# Design review: a minibinder against a VOC domain-containing protein

The target is a VOC domain-containing protein.

Target sequence: MTRMLFVNTYVNDVVAAKEFFGALGFTFNDQFSDETTICMIVNELTCVMLMTPDRFQGFIADDMCDTAKAREALLCISADTRADVDRIVETALGQGGTKWMEPQDHGFMYGRAFRDPDNHVWEVMWMDPAVAAGEAPAEVATAG

Starting binder: SRVERLKRRLRRLLRELFRRVYEKYPDSIRGSSMLRNALSIIAFNAERGVERGELSSEEDVDAAAERLDRAMGLN

Predicted complex (target, then binder):
């Protein structure tokens, strides 16, 4: 079974958000983006829709979360290597992101985190593929 | 069934393993959802190994837990 996930949230400036996340290596589906919403691709089955506050408020009956004072969610993405964890997080911290927590290195798992400019929290983690497989035989990787 | 018995055995072994991970890293881990996510992935894939017949005996399940123990740096 394949299931899609769309995470809908707000950013104060969609142009600035596109620049921020583009620098981290995310790509966008421009066909589903406009001046009030950008469609950020996480993978083939997962997107984050980043929209202006007014547009997001229009979809909900409750108050929007004030991310400066409250936590709506933690968004965790995987990275292929330890170096990619560092690259993504250090890029974010250099472009207006802020520190969320100290790096976590447990050997089999390495993770870091940051707040983006709209104070949403992103976690970036790598796992040793052999450990992630759970001791079931892993498929032989192509090219070795 | 045999598969269900093996999965129950695996869950007990993993629960003990994961308890020791949290004991090893008490200060940094209590605030880390990423470690919890990592442990959930390990458990999910290990149970699939039983479901797929890749771990087909109690000996296989015990050996898998021992390999994880070593790979996670608990011994």

All structures and binding effects here are model predictions, and experiments might show something different.

## Step 1

The binder takes four swaps: S to N at position 33, I to Y at 41, N to M at 45 and R to N at 67. Together they are predicted to destabilize the complex. Position 45 loses its hydrogen bond to the backbone of target A132, and position 67 its salt bridge to target E135. New packing on target L74, A136 and P137 apparently cannot compensate. The starting design remains the template, the best design so far.

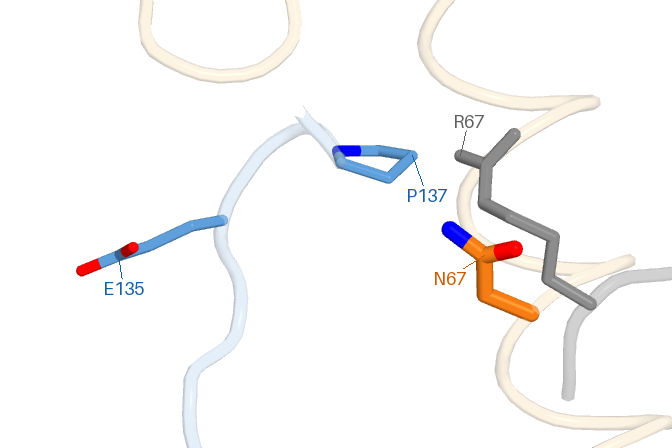
R to N at position 67 beside target E135 and P137, with the old side chain gray, the new one orange and target residues blue. Only one of the repeated predictions is pictured each time, with dashes for its possible hydrogen bonds; only those that persist from model to model count as bonds in the text.

## Step 2

Swapping Y to H at position 25, G to R at 49 and E to D at 54 is computed to be favorable. Binder H25, in a loop, keeps the packing on target H106 and adds a hydrogen bond. On helix 2, binder R49 reaches target G134 and E135 and bonds to the G134 backbone, where glycine had no steady contact. Either bond could explain the gain, while binder D54 stays clear of the target. This becomes the template.

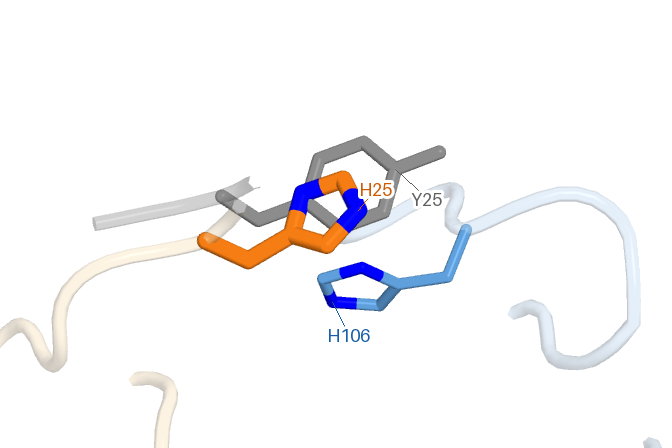
Y to H at position 25, beside target H106.

## Step 3

H to Y at position 25, M to A at 34, L to A at 35 and E to D at 51 are predicted to destabilize the complex severely. No reliable binding geometry emerges. In the template, binder M34 lies against target M101, G111, R112, E123 and M125, and binder L35 against target H106 and F108, so trimming both plausibly removes an anchor. The swaps are dropped.

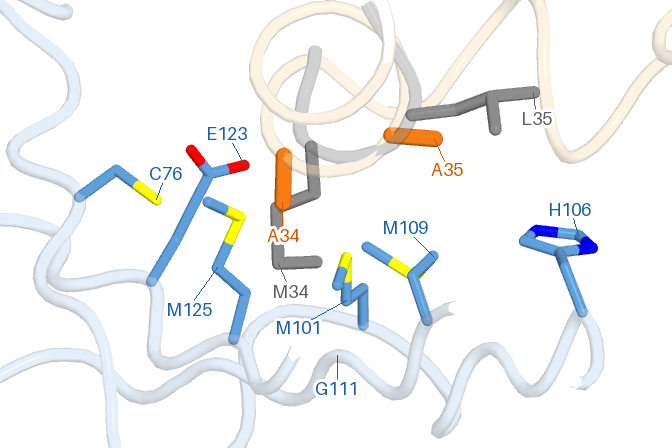
M to A at position 34 and L to A at 35, near target M101, H106, E123 and M125.

## Step 4

On helix 3, A to L at position 64 and D to E at 69 are predicted to stabilize the complex. Leucine reaches target G134 and E135, which alanine did not, although binder L68 loosens from target V131 and G134. Binder E69 has no steady contact, making leucine the likelier contributor, though neither is tested alone. Both join the template.

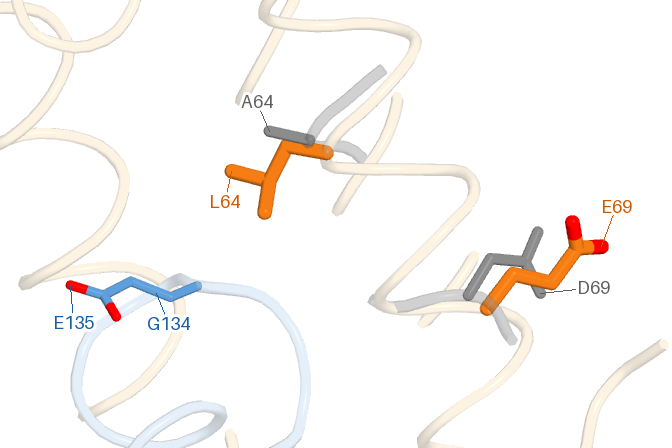
A to L at position 64 and D to E at 69, with target G134 and E135.

## Step 5

M to R at position 34, I to L at 41 and L to W at 68 are computed to be strongly unfavorable. Binder R34 gains backbone hydrogen bonds and a salt bridge to target E123, and binder W68 bonds to the target E135 backbone. However, positions 34 and 37 lose target M125, and position 41 loses target A132. Burying a charge may cost more than the new bonds repay. The template stands.

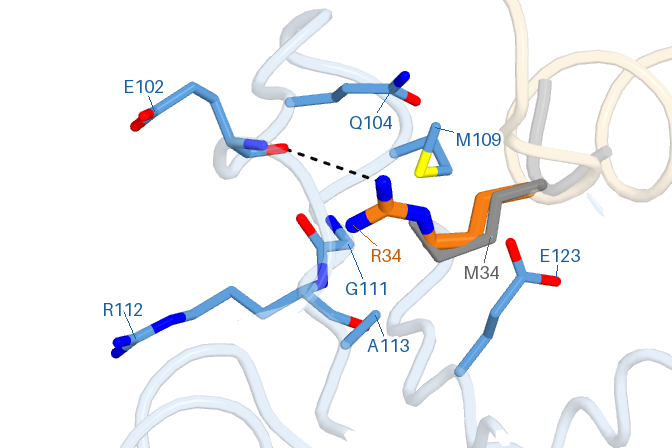
M to R at position 34, among target E102, G111, R112 and E123.

## Step 6

Combining A to Y at position 38, A to T at 46, R to Q at 49 and L to H at 64 is predicted to destabilize the complex greatly. The tyrosine bonds to the target backbone at F108 and D128, but binder L39 and I42 both lose target F108, suggesting that the ring crowds its neighbors. Position 49 also gives up its bond to target G134. Nothing is kept.

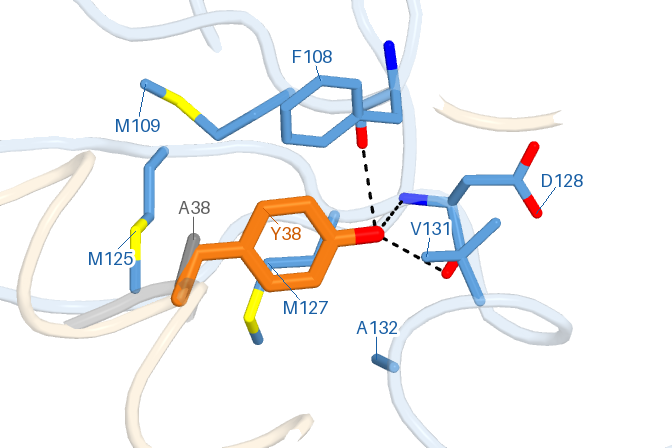
A to Y at position 38, with target F108, M109, M127 and D128.

## Step 7

V to L at position 21, R to K at 30 and L to H at 39 are computed to be roughly neutral. Binder L21 and F18 pick up target F108 as position 39 lets go of it, so the changes may cancel. Position 30 has no lasting contact before or after. The template is unchanged.

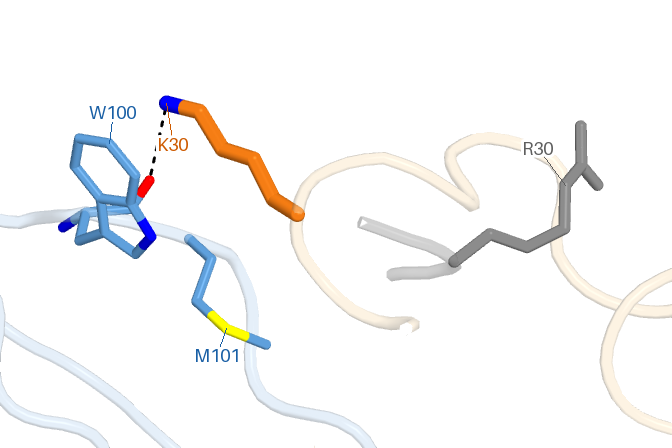
R to K at position 30 near target W100 and M101, with the old binder overlaid on the new pose.

## Step 8

V to L at position 21 and R to K at 30 return, alongside Y to R at 22 and M to A at 72. This set is predicted to stabilize the complex. Binder L21 meets target H106 and F108. Binder K30 now rests on target W100 and M101, with hydrogen bonds to the W100 backbone and, through its own backbone, to target Q104. Binder A72 retains target F108, and binder R22 makes no steady contact.

Keeping binder L39 may explain the contrast with step 7, but positions 22 and 72 also differ. All four swaps enter the template.

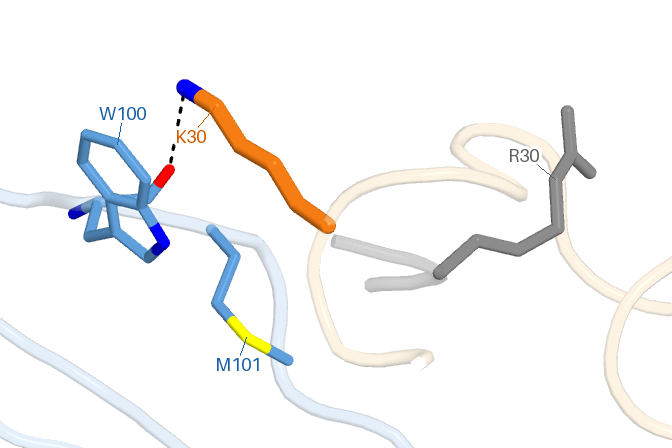
R to K at position 30 beside target W100 and M101, with the old binder superimposed on the new pose.

## Step 9

M to Q at position 34, N to Y at 37, A to I at 71 and A to L at 72 are computed to be highly unfavorable. Binder Y37 and I71 add packing, but binder Q34 loses target C76, M101 and M125 while bonding to the V124 backbone. As in step 5, polar bonds seem a poor substitute for methionine's nonpolar fit. The template stays.

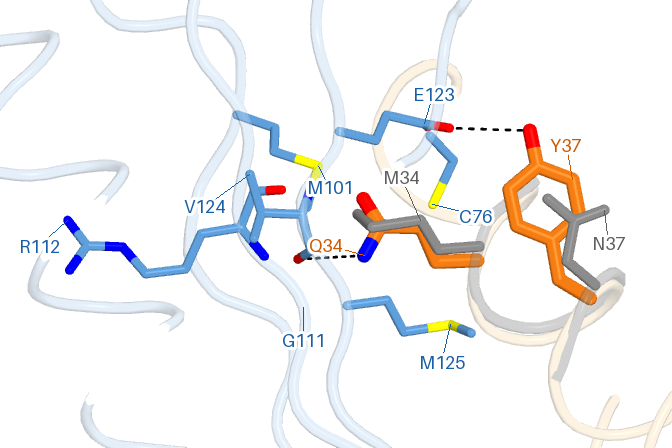
M to Q at position 34 and N to Y at 37, with target C76, E123, V124 and M125.

## Step 10

Swapping A to L at position 38, N to G at 45 and R to A at 67 is predicted to destabilize the complex. Leucine gains target F108, but glycine forfeits the bond to target A132 and may weaken helix 2. Alanine loses the arginine's current links, a bond to the target P137 backbone and a salt bridge to E139. The set is discarded.

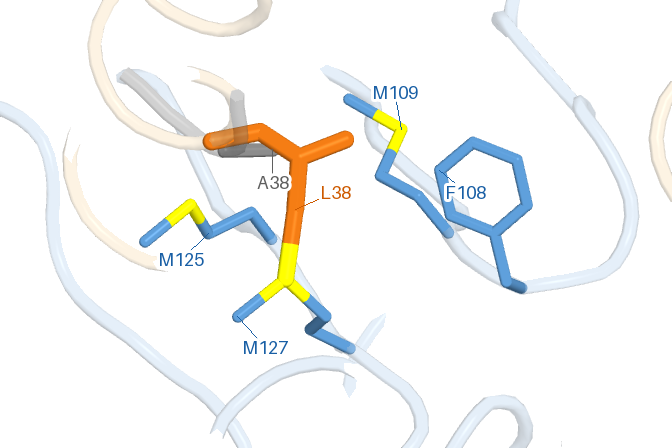
A to L at position 38, near target F108, M109 and M127.

## Step 11

I to E at position 42, A to G at 46 and R to E at 67 are computed to be very unfavorable. Binder E42 loses target F108 and V131, and its charge probably suits this hydrophobic patch poorly. Reversing the charge at 67 removes the salt bridge to target E139. The template is retained.

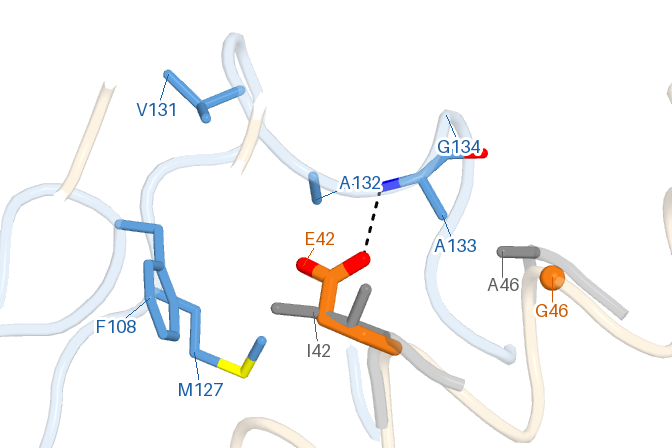
I to E at position 42 and A to G at 46, with target F108, M127, V131 and G134.

## Step 12

Together, L to Y at position 21, L to A at 35 and L to D at 64 are predicted to destabilize the complex sharply. The binder shifts, and although its Y21 bonds to target H106, its A35 only grazes that residue and its K30 leaves target W100. Binder D64 loses target E135 and A136, possibly through charge repulsion. None carries forward.

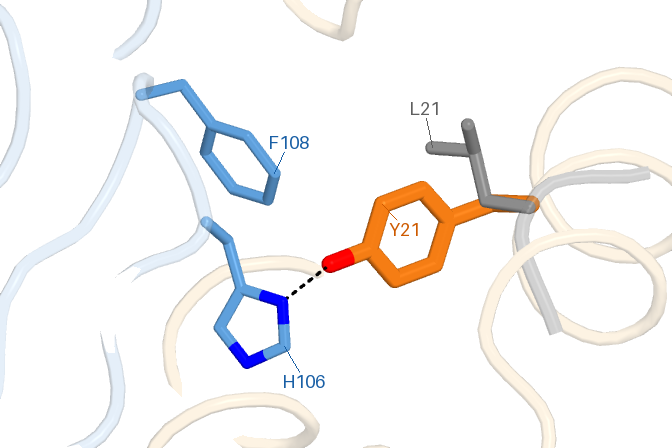
L to Y at position 21 beside target H106 and F108, with the old binder overlaid on the new pose.

## Step 13

K to I at position 30, L to V at 35 and R to N at 49 are computed to be strongly unfavorable. Isoleucine keeps the packing but neither hydrogen bond, to target W100 or Q104. Asparagine still bonds to the target backbone but loses packing on G134 and E135. Valine retains target H106, though its branched shape may suit helix 2 less well. The template holds.

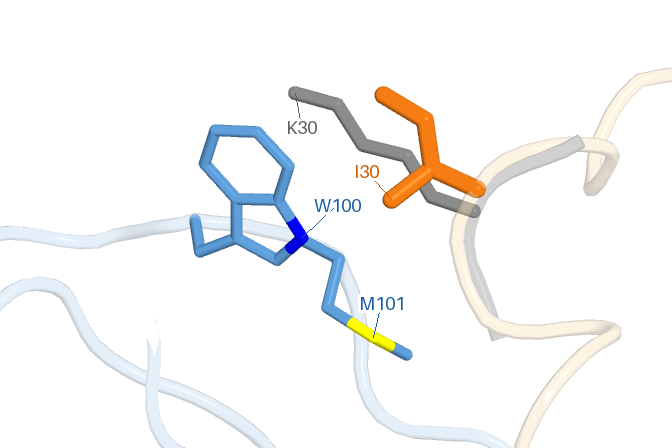
K to I at position 30, with target W100 and M101.

## Step 14

L to R at position 35, L to Y at 64, R to E at 67 and A to E at 72 are predicted to destabilize the complex greatly. Positions 35 and 72 keep their contacts but now place charges against target H106 and F108, while position 67 loses target P137 and E139. These changes probably outweigh the tyrosine's new bond to target G134. All are dropped.

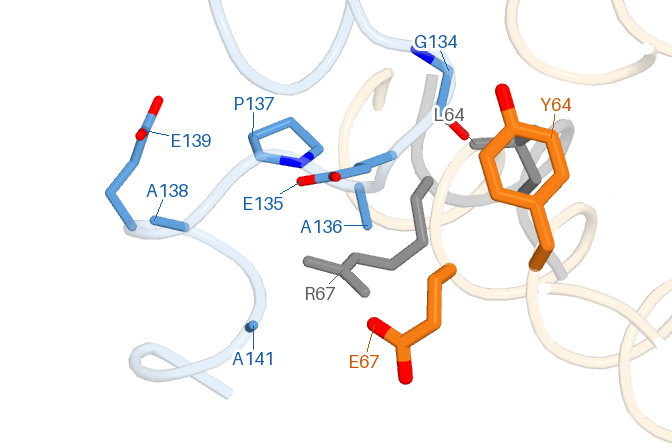
L to Y at position 64 and R to E at 67, along target G134, E135, P137 and E139.

## Step 15

The pair I to L at position 41 and R to L at 49 is computed to be unfavorable. Binder L41 loses target M127, suggesting that shape matters even between similar side chains. Binder L49 loses target E135 and cannot bond to the G134 backbone. The template is kept.

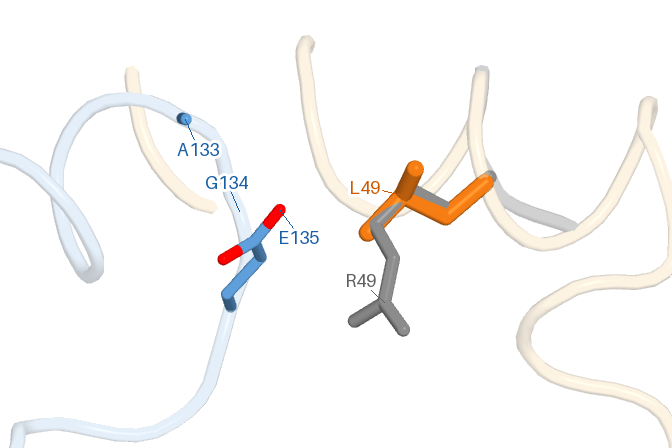
R to L at position 49, beside target A133, G134 and E135.

## Step 16

L to M at position 17, L to P at 21, R to K at 67 and L to I at 68 are predicted to destabilize the complex severely. The binder cannot be placed reliably, so no new contacts explain the result. Binder L17, L21 and L68 all touch target F108 in the template, and proline may disrupt helix 1. The swaps are rejected.

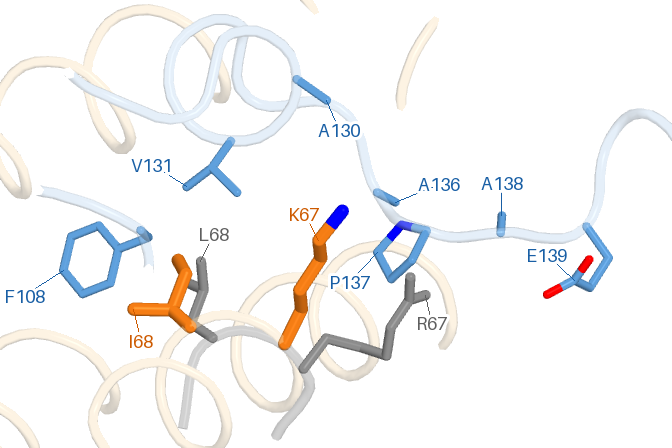
R to K at position 67 and L to I at 68, with target F108, V131, P137 and E139.

## The best design

The step 8 template is best overall, carrying the swaps from steps 2, 4 and 8. Its confidently modelled interface is computed to be far more favorable than the starting one.

Final binder: SRVERLKRRLRRLLRELFRRLREKHPDSIKGSSMLRNALSIIAFNAERRVERGDLSSEEDVDALAERLERAAGLN

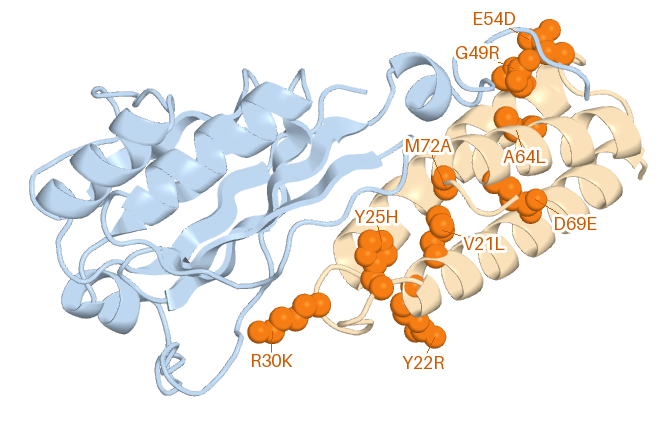
The final complex, with the target pale blue, the binder pale orange and side chains that differ from the start as orange spheres.

## What this target wants

Every step combines swaps, so preferences at single positions are inferences. The predictions favor a nonpolar center on helix 2: methionine at 34 against target C76, M101 and M125, leucine at 35 against target H106, a small alanine at 38, and isoleucines at 41 and 42 against target M127. Binder L17, L21, L39, L68 and A72 gather around target F108.

At the edges, they favor hydrogen bonds from binder K30, S33, N45 and R49 to target W100, E123, A132 and G134, respectively, with binder H25 beside target Q104. Along the target's acidic loop, they favor leucine at binder position 64 and arginine at 67.

The predictions argue against charged or polar replacements at 34 and 42, shrinking 34 or 35, bulk at 38, acids at 64 or 67, and proline in helix 1. Extra contacts often fail to improve predicted binding when existing packing or backbone bonds are lost in exchange.